# Reading a minibinder's interface with a YqcI/YcgG protein

The target is a YqcI/YcgG family protein from Streptomyces: MNPSAHRCGHRTGEAVSSSSTTHRGLFRSGSRPEGLESHLAQFAETAGSRDFPCVFAPLALRKDELLFGVGNVAQDGWNAAVTLMDLAAEAIWEEPDQVVVLWLDGIGSDSLDSDHEAFRQILLALLEAGGEWPADAPTDPADPKWNFWYKGIDFFINVSTRHHRLRRSRNLGHPFTLVVQSRASFDRLPVHAAAARRQIRRRISTYDAVGLSAHLGTHGDAPELPQYFLGDTNGCPYAAVTEQDVTSRVETARGHA

The starting minibinder is: MKTNKEILEEAIKEIREKHGDHLKIVLDFFDVEEDDDLPDDTYADIVSVIMLLLRGIYLWIYL

Computed backbone of the complex, before any changes:
Amino acid sequence: MNPSAHRCGHRTGEAVSSSSTTHRGLFRSGSRPEGLESHLAQFAETAGSRDFPCVFAPLALRKDELLFGVGNVAQDGWNAAVTLMDLAAEAIWEEPDQVVVLWLDGIGSDSLDSDHEAFRQILLALLEAGGEWPADAPTDPADPKWNFWYKGIDFFINVSTRHHRLRRSRNLGHPFTLVVQSRASFDRLPVHAAAARRQIRRRISTYDAVGLSAHLGTHGDAPELPQYFLGDTNGCPYAAVTEQDVTSRVETARGHA
Amino acid sequence: MKTNKEILEEAIKEIREKHGDHLKIVLDFFDVEEDDDLPDDTYADIVSVIMLLLRGIYLWIYL
Repeated sequence: MNPSAHRCGHRTGEAVSSSSTTHRGLFRSGSRPEGLESHLAQFAETAGSRDFPCVFAPLALRKDELLFGVGNVAQDGWNAAVTLMDLAAEAIWEEPDQVVVLWLDGIGSDSLDSDHEAFRQILLALLEAGGEWPADAPTDPADPKWNFWYKGIDFFINVSTRHHRLRRSRNLGHPFTLVVQSRASFDRLPVHAAAARRQIRRRISTYDAVGLSAHLGTHGDAPELPQYFLGDTNGCPYAAVTEQDVTSRVETARGHA
Repeated sequence: MKTNKEILEEAIKEIREKHGDHLKIVLDFFDVEEDDDLPDDTYADIVSVIMLLLRGIYLWIYL
């Protein structure tokens, strides 16, 4: 990871660690704010199950090592996602291996196509707010070495929606869900990470009602962006953002700085 | 030079000492018992998951 050492504004805000963990910060399931019983129950029923393809998910949940956040797009627009990703970036800056689960309520989508459009809008909002794209990092999402850089973190973003019916591994209940972590977590023990990847993808083949997506590649060998939002079936990938979007947003953010 | 089975036995000992009740969850995930005779690459996969767990590294993005 190569984060800017001087993006300290969110680190000093301390909103993540406030004594109130409700509505204004990230939280562990054991300190869940009131009113999120259904969100957590649906998440736990899927990601906490023995059948879930990622062996780490039920263990992390049982040990209460996941961080959760919730935002409301109907109330705050796409800035709800910006706020949550700022908190996630701060948490990962403090603990590089932290996995963060972000629920976005109020999107109002009624189909997988509209979920995809929502994700595209979320990425565009993050690009506008994010600003800190490393000078030597690729801007073309088709580049196999491309990552989504946000506030100095090399994020990987996993999108789960209620409209994923065949690709069950991308459905964590009714809430629109981003599961995020730093790409650096996968590079720390690369031989062990490669073995875990094989096992998880083997289990996806029995958990999903559709075959394994050809877009589930390996960093450096295949583009990463198509992996963020998979279709419900195995069709052509779609790009949520383009090289022009990334380049344009980086220069706009630098102009604001 | 250690065999894959010997490496697995050492990893199992360490996770049992540090995370005892989680060892069963890992083995159940792989549908194996400690004394099963497994292909070499299956031993390596189990060892790798255990090593990541001992470091607190949870790899969600491979979904």

Every structure and every verdict on binding here comes from computation, with no experimental measurement behind it.

## The binder's C-terminal loop

What happens with phenylalanine in place of the binder's Trp60, which sits among target residues including Phe43, Phe52, Leu66 and Val179? The design ranks about the same, so tryptophan stays. The smaller ring keeps much of the packing, and the backbone still hydrogen-bonds to target Gln181, suggesting that either aromatic suits this pocket.

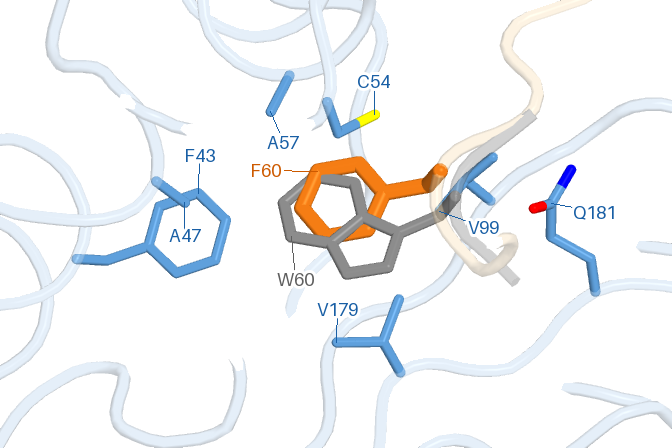
Phenylalanine (orange) in place of Trp60 (gray), with target residues including Phe43, Val179 and Gln181 in blue. Only one of the repeated predictions is pictured each time, with dashes for its possible hydrogen bonds; the text goes by what most predictions agree on, which may be fewer bonds.

Binder Tyr58 hydrogen-bonds to target Lys63 and Glu65, while binder Leu63 rests against target Phe52, Pro53, Cys54 and Ile204. What about glutamate in place of Tyr58 and methionine in place of Leu63? The ranking hardly moves, and neither is kept. Glutamate loses both side-chain hydrogen bonds and lies near the similarly charged Glu65, while methionine fills roughly leucine's site. The contacts do not explain why this is tolerated.

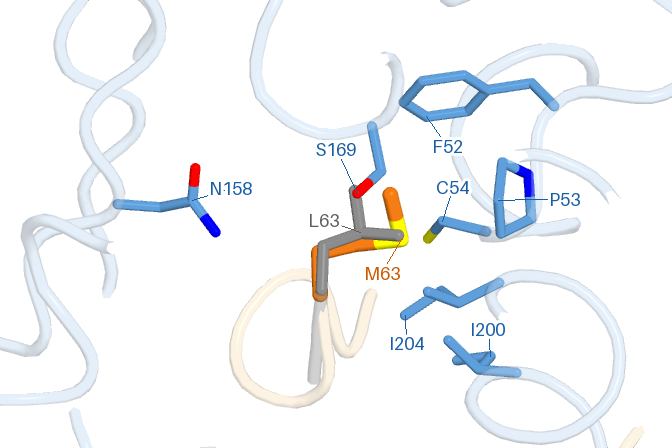
Methionine in place of Leu63, near target Phe52, Pro53, Cys54 and Ile200.

## Around the target's Gln199

The binder's Phe30 leans on target Gln199. How does glutamine fare in its place? This variant is expected to be a weaker binder and is set aside. Its position on the target cannot be modelled reliably, so lost aromatic packing is only a possible reason.

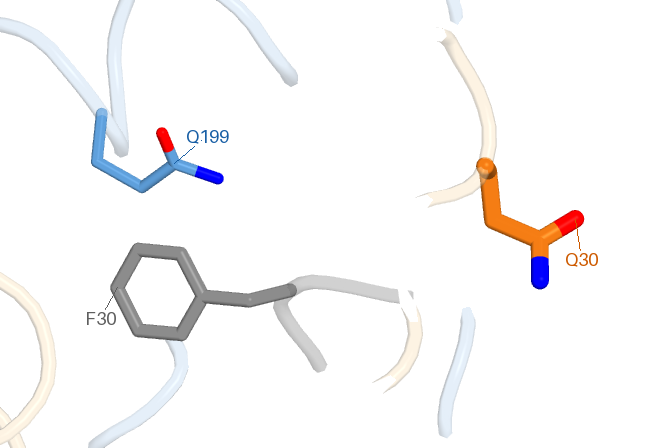
Glutamine in place of Phe30 near target Gln199, with the variant overlaid on the earlier design's pose.

And tryptophan in place of that same Phe30? It ranks level with the running best, so phenylalanine remains. Tryptophan also lies against Gln199, and the two rounds together suggest a preference for an aromatic face, with no reward for extra size.

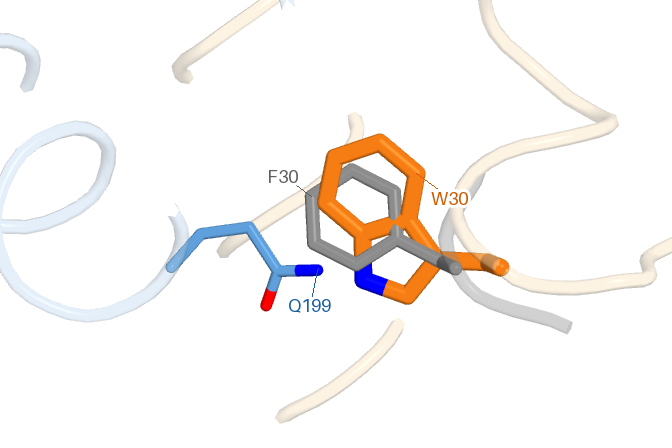
Tryptophan in place of Phe30, beside target Gln199.

## The start of the loop and the binder's helices

What does valine do in place of the binder's Ile57, which touches target Asp97, Arg188 and Leu189? Predicted binding is essentially unchanged, and isoleucine stays. Valine reaches only Asp97, so the other contacts probably contribute little.

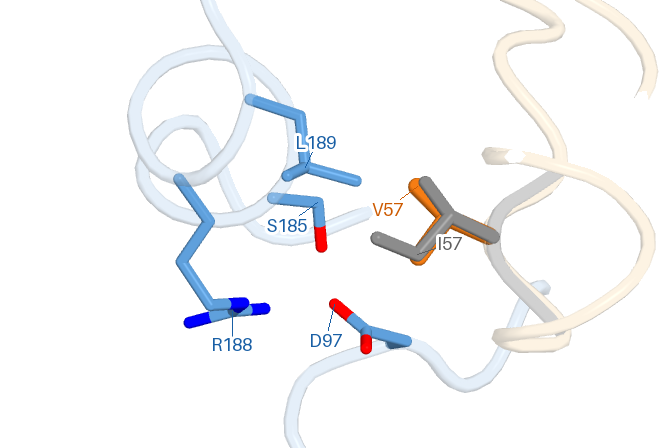
Valine in place of Ile57, near target Asp97, Arg188 and Leu189.

His22, in the binder's second helix, has no steady partner on the target. What comes of phenylalanine in its place? The design ranks higher and becomes the running best. The ring settles against target Leu59 and Lys63, although binder Asp45 loses its salt bridge to target Arg202. A nonpolar ring plausibly covers the leucine and the lysine's hydrocarbon stem better than histidine does.

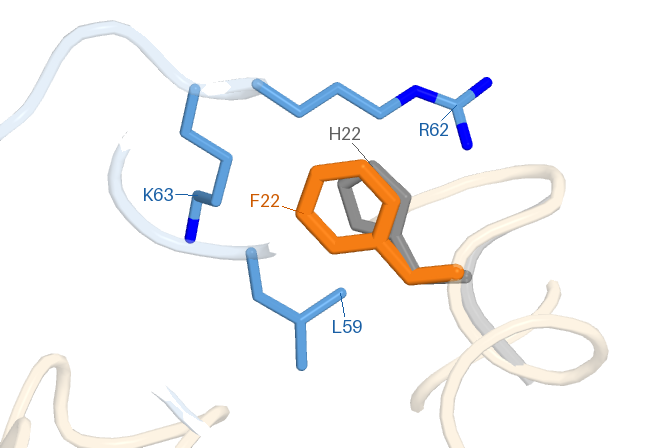
Phenylalanine in place of His22, near target Leu59, Arg62 and Lys63.

In the third helix, binder Val49 touches target Val55, and binder Leu52 meets target Phe56, Leu189 and His192. What follows from leucine in place of Val49 and tyrosine in place of Leu52? A weaker binder is expected, and both are dropped. Leu49 contacts Phe56 instead, while Tyr52 retains only Leu189. The larger side chains may fit this face poorly, though neither can be blamed alone.

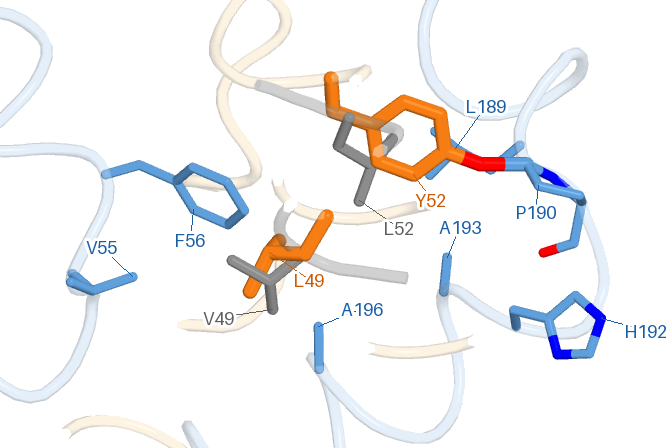
Leucine in place of Val49 and tyrosine in place of Leu52, near target Val55, Phe56, Leu189 and His192.

## The pockets beside the target's Gln181

Binder Phe22 lies on target Leu59 and Lys63, and binder Ile61 on target Phe156 and Phe186. What if tyrosine stands in place of each? The ranking holds steady, leaving the running best as it is. Both tyrosines keep those partners, and the backbone at 61 hydrogen-bonds to target Gln181. The pair seems to be accommodated without net benefit.

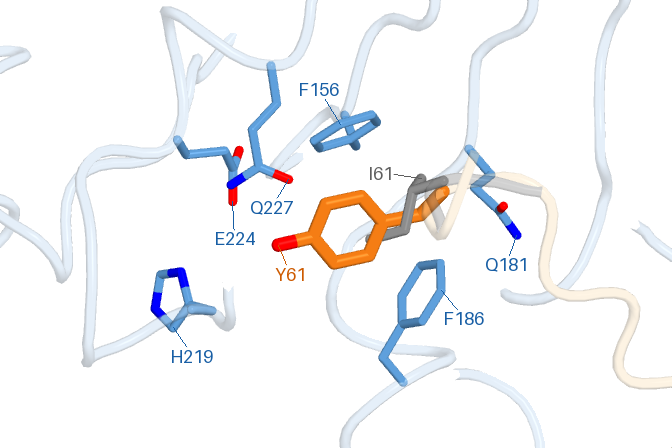
Tyrosine in place of Ile61, near target Phe156, Gln181 and Phe186.

How about alanine in place of that Ile61, with leucine in place of binder Ile15, which makes no lasting target contact? This design ranks far higher, and both substitutions carry forward. Ala61 still touches both target phenylalanines and makes the backbone hydrogen bond to Gln181, while binder Asp45 gains a hydrogen bond to target Gln199. Leu15 has no steady target contact either. Alanine may let the loop seat more comfortably, or leucine may improve the binder's own packing; this round cannot separate them.

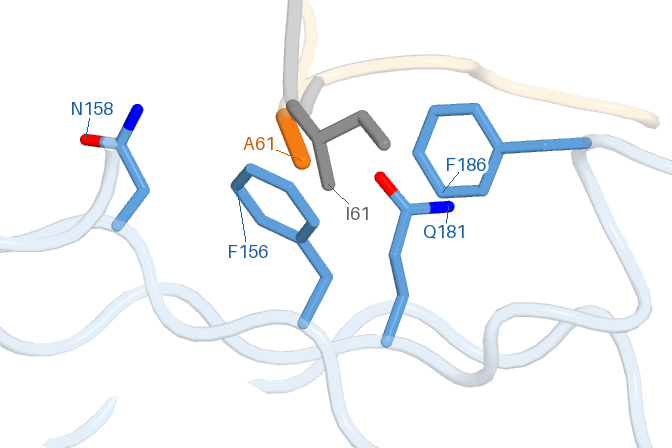
Alanine in place of Ile61, near target Phe156, Asn158, Gln181 and Phe186.

Binder Trp60 now contacts target Phe43, Ala47, Phe52, Ala57, Leu172 and Val179. What does phenylalanine in its place do in this setting? Again the rank barely shifts, and tryptophan is retained. Phenylalanine trades Leu172 for target Leu66 and Val99, consistent with a pocket that accepts either ring.

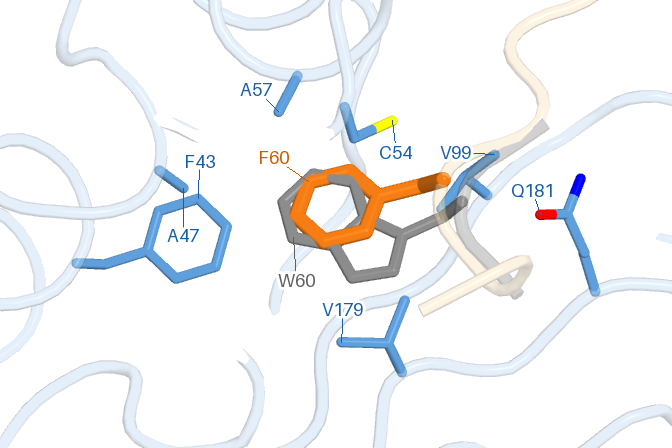
Phenylalanine in place of Trp60, among target Phe43, Ala47, Val99 and Val179.

What about lysine in place of the binder's Ala61, against target Phe156 and Phe186? It ranks lower, so alanine stays. Lysine keeps those contacts, reaches target Arg183 and even forms a salt bridge with target Glu224. Since bulky isoleucine and tyrosine also appear only in lower-ranked designs, crowding may contribute, as may the cost of partly burying a charge.

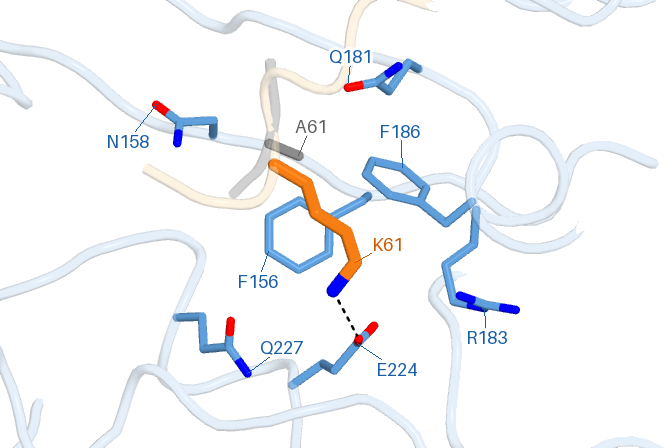
Lysine in place of Ala61, near target Phe156, Arg183, Phe186 and Glu224.

## The binder's second helix and its surroundings

Binder Phe22 covers target Leu59 and Lys63, and binder Ser48 hydrogen-bonds to target His192. Where do arginine in place of Phe22 and aspartate in place of Ser48 lead? The variant is expected to be a weaker binder and goes no further. Arginine forms a salt bridge with target Glu65 but approaches the positive Lys63; aspartate touches His192 without the hydrogen bond. Either the repulsion or the lost bond could be responsible.

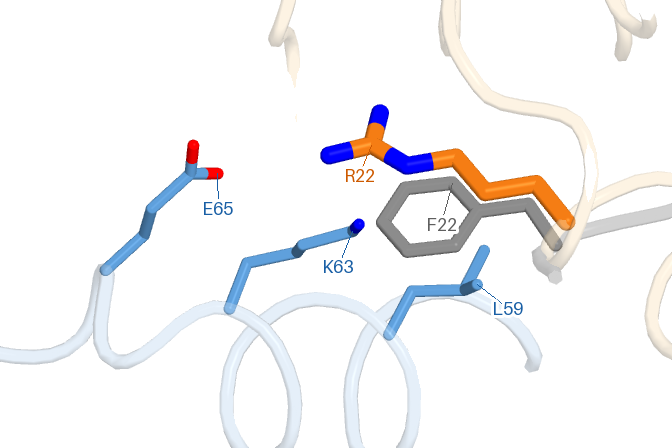
Arginine in place of Phe22, near target Leu59, Lys63 and Glu65.

What of tyrosine in place of the same Phe22, with asparagine in place of binder Tyr58, which contacts target Phe56, Ala60 and Glu65? The pair ranks lower and is discarded. Tyr22 keeps its packing and hydrogen-bonds to Glu65, whereas Asn58 loses Ala60 and Glu65 and picks up target Val99. Asparagine is the likelier cause, but the missing ring cannot be the whole story, since an earlier pair tolerates glutamate there.

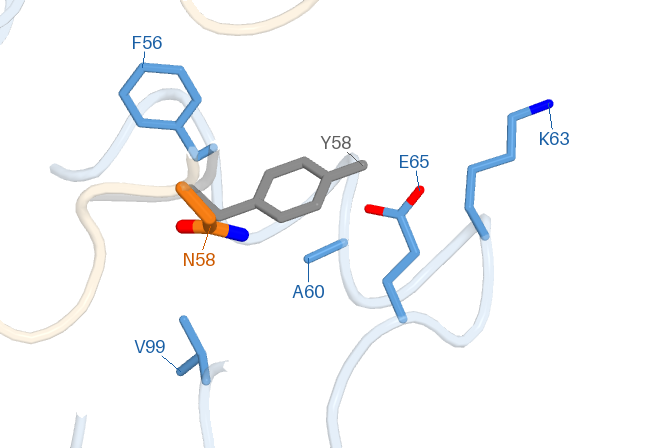
Asparagine in place of Tyr58, near target Phe56, Ala60, Glu65 and Val99.

The binder's Ile25 rests on target Leu59 and Arg62. How does asparagine do in its place? It is expected to make a stronger binder, and it joins the running best. Asn25 only grazes target Arg50, Val55, Pro58 and Arg62. Meanwhile, binder Phe22 leaves target Lys63 for Val55 and Pro58, and binder His19 meets target Leu59. The benefit may therefore come from the helix settling differently.

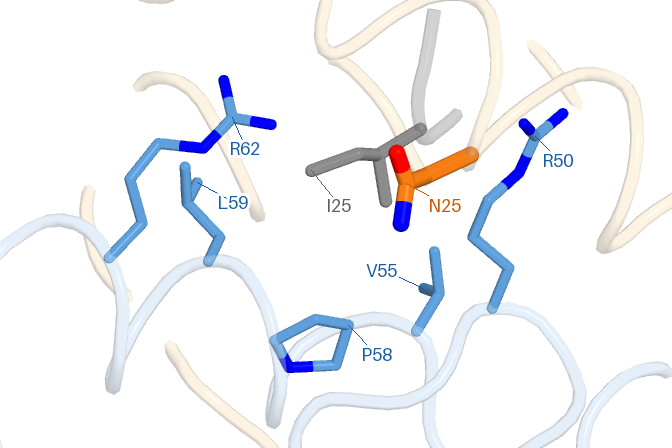
Asparagine in place of Ile25, near target Arg50, Val55, Pro58, Leu59 and Arg62.

Binder Phe29 nestles among target Val55, Gln199, Ile200 and Arg203. What happens with tryptophan in its place? The design ranks lower, so phenylalanine remains. Tryptophan keeps those partners and adds a hydrogen bond to the backbone of target Pro53, but binder Asp28 loses its backbone hydrogen bond to Arg203. The larger ring perhaps nudges its neighbor out of position.

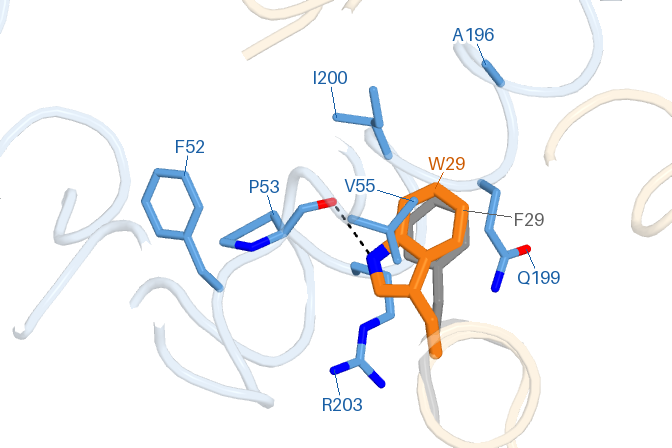
Tryptophan in place of Phe29, near target Pro53, Val55, Gln199 and Arg203.

## The whole interface

The best design overall ranks far higher than the start, and its interface is predicted with confidence. It carries Leu15, Phe22, Asn25 and Ala61: MKTNKEILEEAIKELREKHGDFLKNVLDFFDVEEDDDLPDDTYADIVSVIMLLLRGIYLWAYL

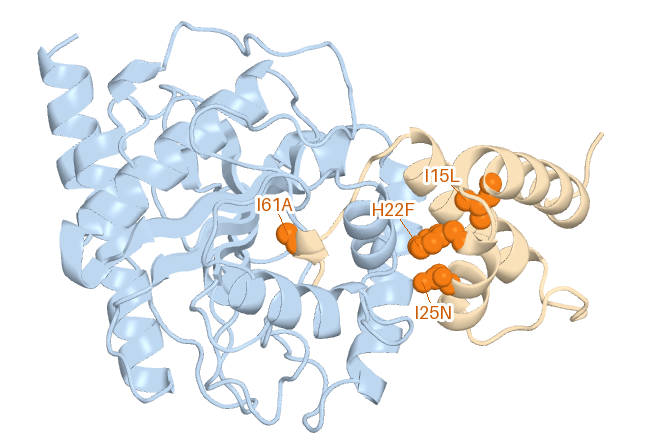
The final complex, with the target pale blue, the binder pale orange and side chains that differ from the start as orange spheres.

What, then, does this target want? The predictions favor a hydrophobic binder loop from Tyr58 to Leu63, its backbone hydrogen-bonded to target Gln181, Arg201 and Arg170. Tryptophan or phenylalanine serves at 60, and isoleucine or valine at 57. At 61, small alanine ranks best, at least alongside Leu15.

On the binder's helices, the predictions favor an uncharged aromatic at 22, asparagine over isoleucine at 25, phenylalanine at 29 and an aromatic at 30. They retain the binder's Val49 and Leu52 for packing, Ser48 for its hydrogen bond to target His192, and Asp45 opposite target Arg198.

They disfavor glutamine at 30, lysine at 61 and tryptophan at 29, along with the pairs Leu49 with Tyr52, Arg22 with Asp48, and Tyr22 with Asn58. An added salt bridge or hydrogen bond does not by itself raise predicted affinity here; the fit of the surrounding residues appears to matter more.